The target was aldose 1-epimerase from Sulfolobaceae: MQVRISSGELEAIIDQRGAYLTSFKMKGKNVITEGQERQTRGGMAILLPFANRVKGGRYEWKGRVYNLPLNREGNAIHGLVMDKTFQILFRDDREVRLGTELRDQGYPSRLNVEVNYSLRSELRCTISVKNEGDEAPLVVGTHPYFIVKGDWRISPSKGKRCVMREKIPTGEMIDFNITQGDYDDCFYLPGDVILSSNYSRVKISKPGMDFVQLYTGIPGAVAVEPMSGAPNAFNNGIGLITLASGERREFEIEIQVSLVEEG

The starting binder was a nanobody: QVQLQESGGGSVQAGGSLRLSCVASGSISKFYLLDWYRQAPGKQRELVAGIAFNGYLKYGDFVKGRFTISRDNAKNTVYLQMDSLKPEDTAVYYCAASIDSDDDDYPDYWGHGTQVTVSS

Predicted structure:
């Protein structure tokens, strides 16, 4: 079931399946691509308890081996909540809060997950995770596909690129200047990120989410994916959160948009 | 725009073998997934075999070790070796490719198909 919220010239549609943002518009124009049946091809998917890959779908935690569902390349990817139906906990014209329990044999604990979308002059997405079991690993991310026109630019453009082998970080990071091109790459980019093109200027505020996957595989869009940790963090520990028993942790993404003036 | 062309289909008696080939119009080293699917009359398409960019293999449960997927990047060709063929393997076989690297196991490009008929 989809929920619509609006405020001024902003509107958004959220699907209860995955707390998936399927539409975000300013002045009737899409800021992100429309949601798809496969949440990683459009819109903004919510990614937890890991973002991006876990190598071999396998990790060790507290002396036990855990196995996750494998994709076609033999890894696990993008968490365990995309297929879950979230319950609507609260809604009004400008805001919706959704919740679910995450419990999975591939994960060492039970999590209470709440996702809140609100609109004012910006879109704000807050992900709240409470650990209701034993100490557990966590990475949180989102997967927004921003529409671009012509060449695009990321500011700041200088960051550290994760060196990858077969889409898994080696553990090495190198200084890198991000320019127009093709990417499926993770960067360490603390602070706000601005994506600009002839279509819009999008400022992404992402406290606590210092890693950004940049993905250009869908024509006409750039995915700028804030993540709290690197790919394969469940194995390599890079950016990994250890969520204590009973601990609640919040993650916030704020998307501010200025459309390029029409001629 | 990628074009895929299958060949090597035909009629064979049960227990026989066929080798399917699929030639791509561009370099196959750029593909995330290279797959063979099949569709029998009145049934949905189903994955027969696939090979990912990193060499990871997947076979449909019905294959039971009888089929082998391979690729030759120099020839831009993907092969499906089919051994111990059964009448139930009768179908149109399709080559498919995905270029999307973000956990998308749904093909972006399809060939036109090649008929395989296995008689008892």
């Amino acid at each position: 079931m989809q929920v619509r919220i609006s405020s001024g010239e902003l509107e958004a549609i959220i699907d209860q399946r995955g707390a998936y943002l399927t539409s975000f518009k300013m002045k009737g124009k899409n800021v992100i691509t429309e949601g798809q049946e496969r949440q990683t091809r459009g819109g903004m998917a919510i990614l937890l308890p890991f973002a991006n890959r876990v190598k071999g779908g396998r990790y060790e935690w507290k002396g036990r081996v855990y196995n996750l569902p494998l994709n076609r390349e033999g890894n696990a990817i993008h968490g365990l909540v995309m297929d879950k139906t979230f319950q609507i906990l609260f809604r009004d014209d400008r805001e919706v809060r959704l919740g679910t329990e995450l419990r999975d044999q591939g994960y060492p604990s039970r999590l209470n997950v709440e996702v809140n979308y609100s609109l004012r002059s910006e879109l704000r997405c807050t992900i709240s995770v409470k650990n209701e079991g034993d100490e557990a690993p966590l990475v949180v991310g989102t997967h927004p596909y921003f529409i671009v026109k012509g060449d695009w630019r990321i500011s700041p453009s200088k960051g550290k690129r994760c060196v990858m082998r077969e889409k898994i970080p080696t553990g090495e990071m190198i200084d890198f200047n991000i320019t127009q091109g093709d990417y499926d790459d993770c960067f360490y980019l603390p602070g706000d990120v601005i994506l600009s093109s002839n279509y819009s200027r999008v400022k992404i505020s992402k406290p606590g989410m210092d890693f950004v996957q940049l993905y250009t595989g869908i024509p006409g869009a750039v995915a700028v994916e804030p993540m709290s940790g690197a790919p394969n963090a469940f194995n390599n520990g890079i950016g990994l959160i250890t969520l204590a028993s009973g601990e609640r942790r919040e993650f916030e993404i704020e998307i501010q948009v200025s459309l390029v003036e029409e001629g | 725009q990628v074009q895929l062309q299958e060949s090597g289909g035909g009629s064979v008696q049960a227990g026989g073998s066929l080798r399917l080939s699929c030639v791509a119009s561009g370099s196959i080293s750029k593909f995330y997934l290279l797959d063979w699917y099949r569709q029998a009359p009145g049934k949905q398409r189903e994955l027969v075999a696939g090979i990912a960019f990193n060499g990871y293999l997947k076979y449909g449960d019905f294959v039971k070790g009888r089929f082998t997927i391979s690729r030759d990047n120099a020839k831009n060709t993907v092969y499906l070796q089919m051994d111990s063929l059964k009448p139930e393997d009768t179908a149109v076989y399709y080559c498919a490719a995905s270029i999307d690297s973000d956990d998308d196991d749904y093909p972006d490009y399809w060939g036109h198909g090649t008929q395989v008929t296995v008689s008892s």

The site centred on the target's loop from Pro69 to Gly74, with Arg72 and Glu73 at its heart. Around it lay the basic Arg38, Arg41, Arg53 and Lys167, along with Thr40, Ile77, His143 and Tyr215. Residues are numbered sequentially along each chain, not by an antibody scheme. All structures and binding outcomes were a model's predictions of each variant's interface, not measurements.

## Design 1

Asp100Asn + Asp103Tyr placed the nanobody above the starting baseline in predicted binding. In CDR3, Asp103 had rested only on the target's Ile77. Tyrosine also covered Pro69, Leu70 and Asn71 and hydrogen-bonded to the backbone of Pro69 and Ile77, suggesting a good site for a polar aromatic. Asn100 traded a salt bridge to the target's Arg41 for hydrogen bonds to Arg41 and the Thr40 backbone. Both changes were kept.

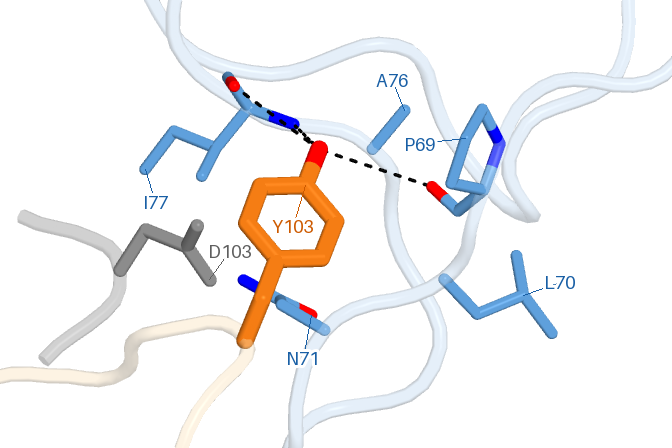
Asp103Tyr by target Pro69, Leu70 and Ile77, with the old binder laid onto the new pose (old side chain gray, new orange, target blue). Each close-up shows one of several predicted models, with close polar atoms joined by dashes; a bond that most other predictions lack is treated as absent in the text.

## Design 2

With Gly50Leu + Pro107Val, the baseline remained the better predicted binder. Leu50, in CDR2, pressed against the target's Arg72, which glycine had only grazed, and the binder's Asp35 lost its salt bridge to that arginine. The added bulk may have disrupted the pairing. Position 107 made no lasting contact either way.

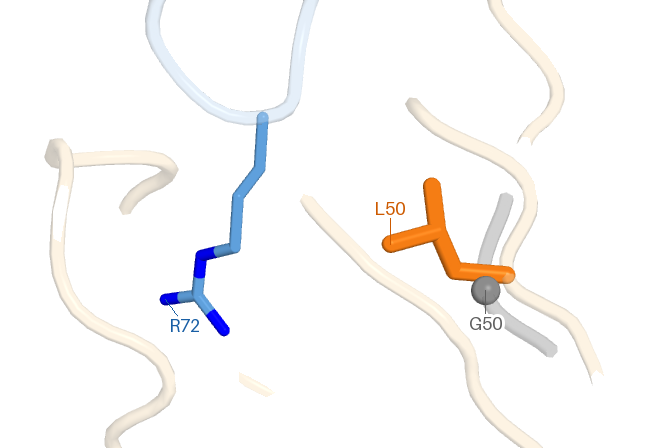
Gly50Leu beside target Arg72.

## Design 3

For Tyr32Glu + Gly50Ser + Asn100Leu, the prediction was improved binding. In CDR1, Tyr32 had leaned on the target's Lys167 and hydrogen-bonded to Asp184. Glutamate formed salt bridges with Arg53 and Lys167, despite the nearby acids Glu73 and Asp184. The small Ser50 hydrogen-bonded to Arg72, and Leu100 lay against Thr40, Arg41 and Tyr215. Any of the three could have helped, and all entered the baseline.

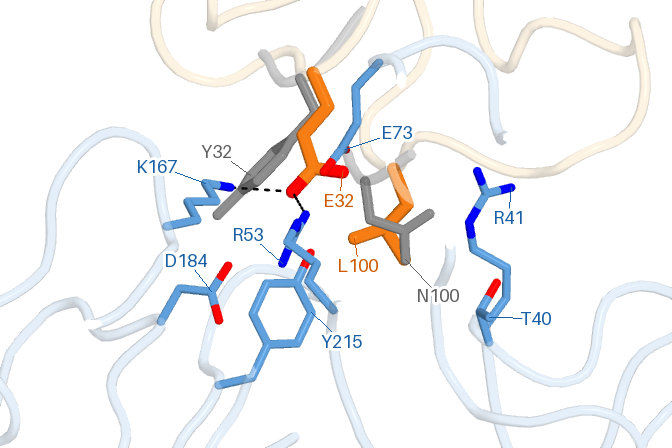
Tyr32Glu and Asn100Leu among target Arg41, Arg53, Lys167 and Tyr215.

## Design 4

The predicted effect of Glu32Pro + Leu33His + Asp104Asn was severely detrimental, and the model could not place the binder reliably. Proline could not reproduce Glu32's salt bridges, and histidine put a polar ring where Leu33 had met the target's Arg72. Asp104 had been only a marginal contact, so the CDR1 changes seemed the likelier culprits.

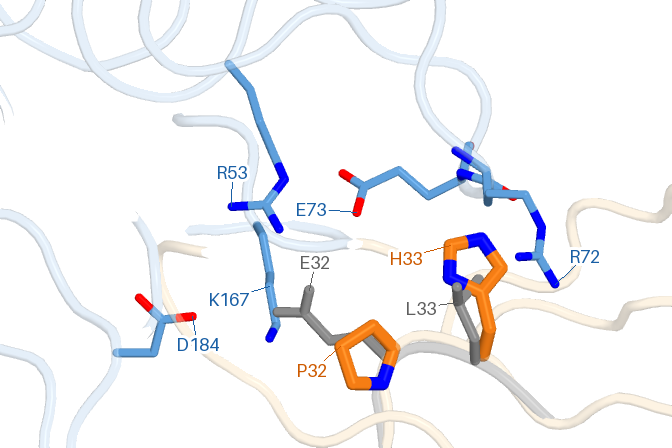
Glu32Pro and Leu33His, laid onto the earlier pose, near target Arg53, Arg72 and Lys167.

## Design 5

Carrying Phe53Ser + Leu100Ala + Asp102Leu, the binder was expected to attach far less firmly, and its pose was uncertain. Serine removed the CDR2 ring that had lain against the target's Glu73, Glu166 and Lys167, while alanine shortened another packing side chain. Leu102 lacked the charge that had paired with Arg38 and Arg41.

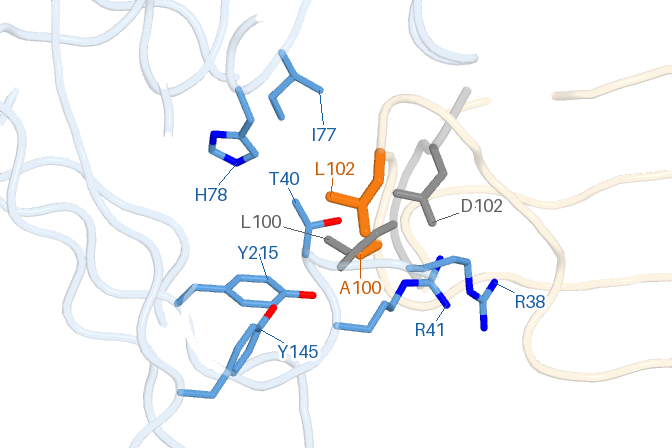
Asp102Leu and Leu100Ala near target Arg38, Thr40, Arg41 and Tyr215.

## Design 6

In this binder, Glu32Lys + Leu100Asp + Tyr103Asp reduced predicted binding. Lys32 paired with the target's Asp184 but brought positive charge close to Arg53. Asp100 regained its salt bridge to Arg41 at the expense of leucine's packing, and Asp103 gave up nearly all of tyrosine's contacts. The new ion pairs apparently did not cover those losses.

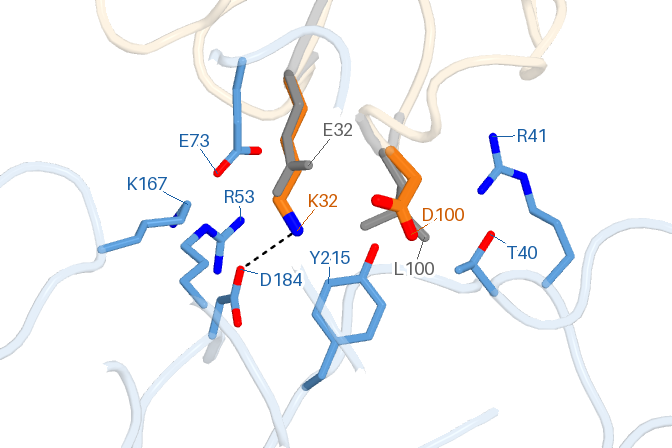
Glu32Lys and Leu100Asp near target Arg41, Arg53, Lys167 and Asp184.

## Design 7

Ser101Arg + Tyr103Met fell below the baseline in predicted binding. Ser101 had hydrogen-bonded to the target's Asn71 and Glu73. Arginine instead reached Asp184 and Glu225, but also approached Arg53, which lost its salt bridge to the binder's Glu32. Met103 kept tyrosine's packing without its hydrogen bonds. Either change could have been costly.

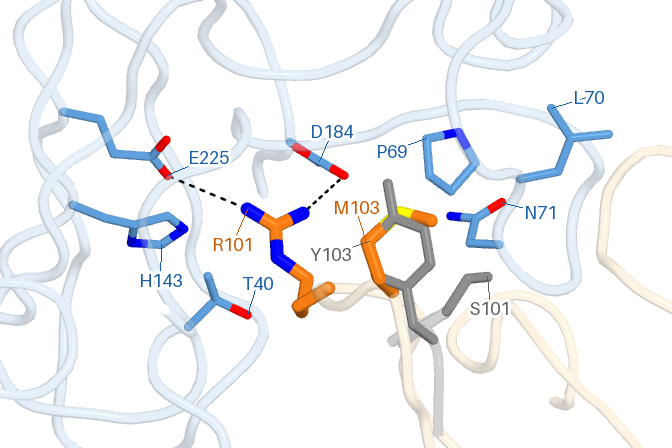
Tyr103Met and Ser101Arg with target Pro69, Leu70, Asp184 and Glu225.

## Design 8

Asp102Phe + Asp104Met left the baseline by far the better predicted binder and yielded no dependable pose. Two CDR3 acids became hydrophobic beside the target's arginines. Asp102 probably mattered more, since it had bridged Arg38 and Arg41 while Asp104 only skimmed the surface.

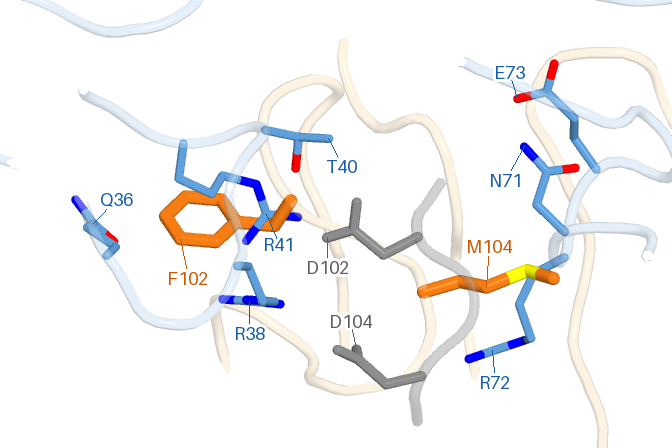
Asp102Phe and Asp104Met, laid onto the earlier pose, near target Arg38, Arg41 and Arg72.

## Design 9

The prediction for Phe53Val + Asp105Asn was much weaker binding. Valine held none of Phe53's contacts, and Asn105 merely lay against the target's Arg72, where aspartate had formed a salt bridge. The binder's Ser50 and Asn54 also lost contacts, suggesting that CDR2 had loosened more broadly.

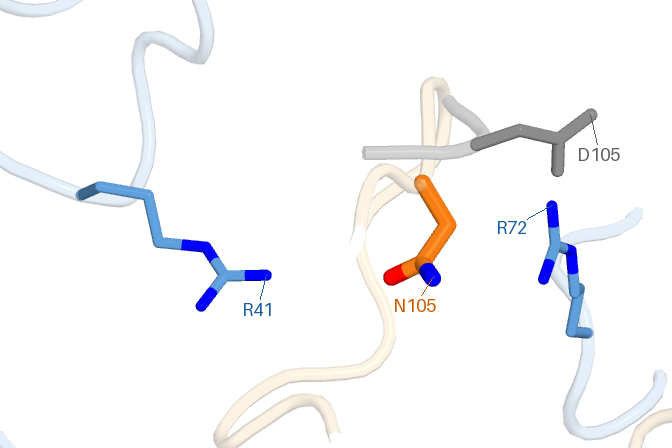
Asp105Asn near target Arg41 and Arg72, with the old binder laid onto the new pose.

## Design 10

The effect of Asp35Met + Phe53Leu on modelled binding was strongly unfavorable, with no trustworthy pose. Methionine removed CDR1's salt bridge to the target's Arg72. Leucine kept position 53 hydrophobic, but may have been a poor substitute for a flat ring lying across Glu73, Glu166 and Lys167.

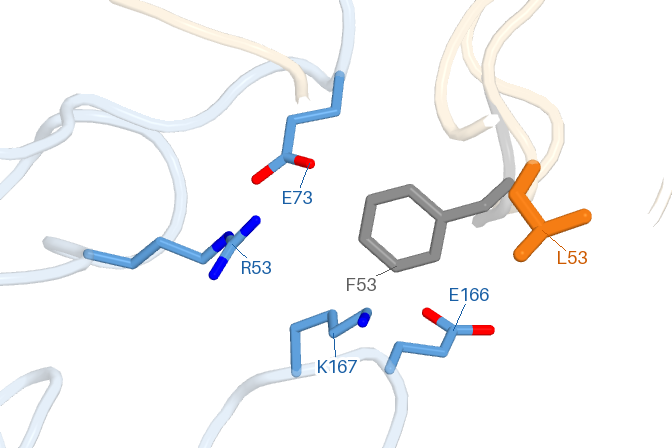
Phe53Leu beside target Glu73, Glu166 and Lys167.

## Design 11

Carrying Tyr56Phe + Tyr106Ser, the binder was predicted to attach about as firmly as the baseline. In CDR2, Phe56 covered the target's Arg72, Glu73 and Gly74 just as tyrosine had, so the hydroxyl seemed dispensable. Position 106 bonded to Arg38 through its backbone, which serine could also do. Neither change was kept.

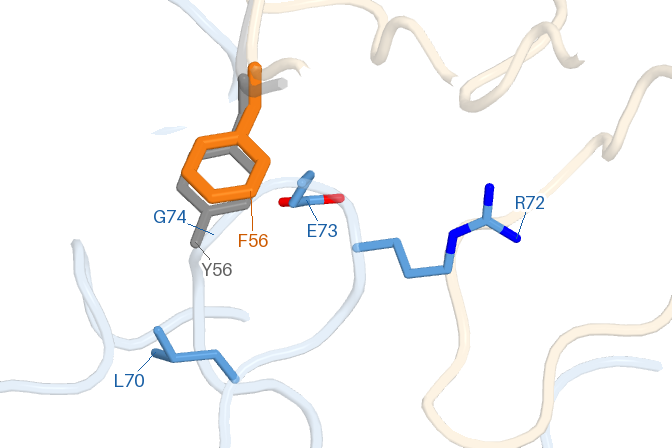
Tyr56Phe against target Arg72, Glu73 and Gly74.

## Design 12

Asn54Tyr + Asp102Arg sharply reduced predicted binding and left the pose in doubt. Tyrosine replaced a small CDR2 amide that had hydrogen-bonded to the backbone of the target's Glu73. Arg102 reversed the charge that had paired with Arg38 and Arg41, plausibly turning attraction into repulsion.

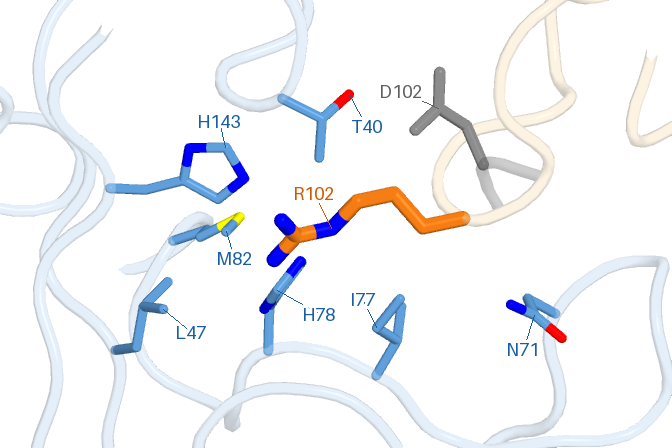
Asp102Arg, laid onto the earlier pose, near target Thr40, Ile77 and His143.

## Design 13

Leu100Tyr + Pro107Ala came out above the baseline in predicted binding. Tyr100 kept leucine's packing on the target's Thr40 and Tyr215 and added a hydrogen bond to His143, while the binder's Ile99 took up contact with Arg41. Ala107 had no steady contact, though removing proline may have let CDR3 adjust: Asp104 gained a salt bridge to the target's Arg38, and Asp105 lost its bridge to Arg72. Both changes were carried forward.

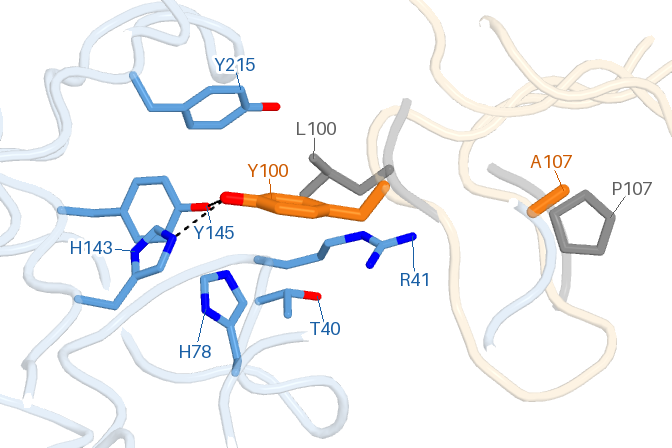
Leu100Tyr and Pro107Ala, with target Thr40, His143 and Tyr215.

## Design 14

Against Ile99Phe + Tyr106Asp, the baseline was much the stronger predicted binder. Phe99 lost isoleucine's contacts with the target's Arg41 and Ile218, perhaps because the ring did not fit. Asp106 hardly met Arg38, on which tyrosine now rested, despite their opposite charges. The binder's Tyr103 also lost contact with Pro69 and Leu70, hinting at a shifted CDR3.

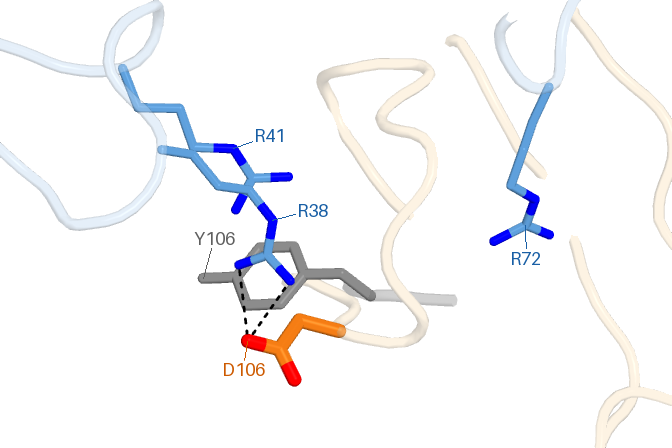
Tyr106Asp near target Arg38, Arg41 and Arg72.

## Design 15

For Ser101Pro + Asp102Gln, the prediction was a large loss of binding. Proline, lacking both a hydroxyl and a backbone NH, lost serine's hydrogen bonds to the target's Asn71 and Glu73. Gln102 kept the backbone bond to Arg72 but neither salt bridge, suggesting that polarity could not replace charge.

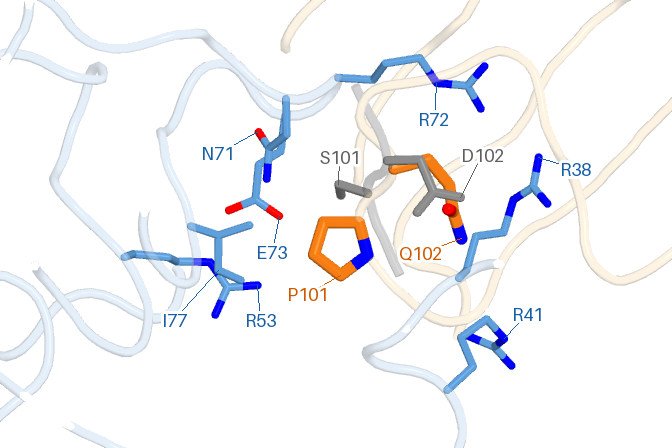
Asp102Gln and Ser101Pro near target Arg38, Arg41, Asn71 and Glu73.

## Design 16

The predicted effect of Ile99Val + Tyr103Asp was detrimental. The shorter Val99 still met the target's Arg41 and gained a backbone bond to Tyr215, but lost Ile218. Asp103 again gave up tyrosine's broad packing and only brushed the target's loop.

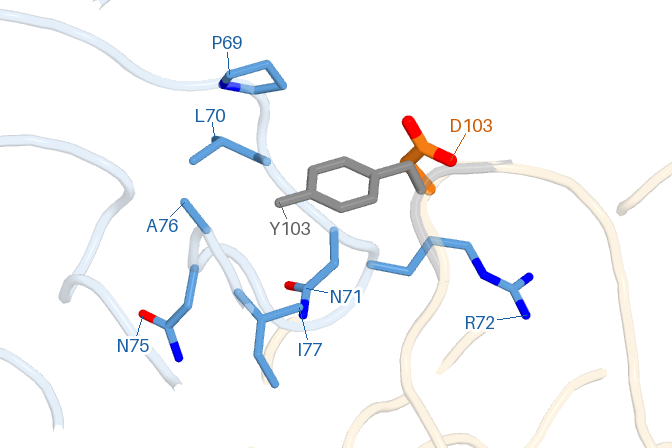
Tyr103Asp beside target Pro69, Leu70, Asn71 and Ile77.

## What the target wanted

Design 13 was the best overall, with a confidently modelled interface and far better predicted binding than the start. It carried Tyr32Glu + Gly50Ser + Asp100Tyr + Asp103Tyr + Pro107Ala.

Its sequence was: QVQLQESGGGSVQAGGSLRLSCVASGSISKFELLDWYRQAPGKQRELVASIAFNGYLKYGDFVKGRFTISRDNAKNTVYLQMDSLKPEDTAVYYCAASIYSDYDDYADYWGHGTQVTVSS

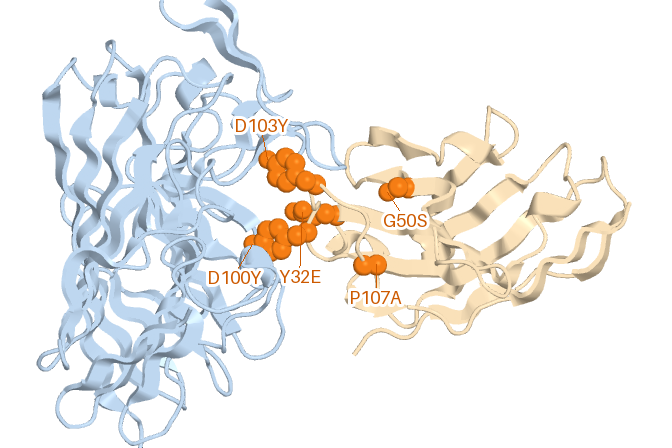
The final complex, with the target pale blue, the binder pale orange and the side chains that differ from the start as orange spheres.

Changes always came in groups, so each preference is an inference. The predictions favored binder acids facing the target's basic residues: Asp102 at Arg38 and Arg41, Glu32 at Arg53 and Lys167, and Asp35 at Arg72, with a small, polar Ser50 alongside.

They also favored well-placed rings: Tyr103 over the target's Pro69, Leu70 and Ile77, Tyr100 reaching His143, Phe53 across Glu73, Glu166 and Lys167, and either tyrosine or phenylalanine at binder position 56. Ile99 supplied aliphatic packing, and Ser101 hydrogen bonds.

Above all, they argued against replacing the binder's Asp102 or Phe53, since every design that did so fared far worse. Leucine at 50, and positive charge or proline at 32 or 101, also appeared only in weaker designs. Nor did acid help everywhere on this arginine-rich site: at 100 and 103, the modelled interface preferred tyrosine.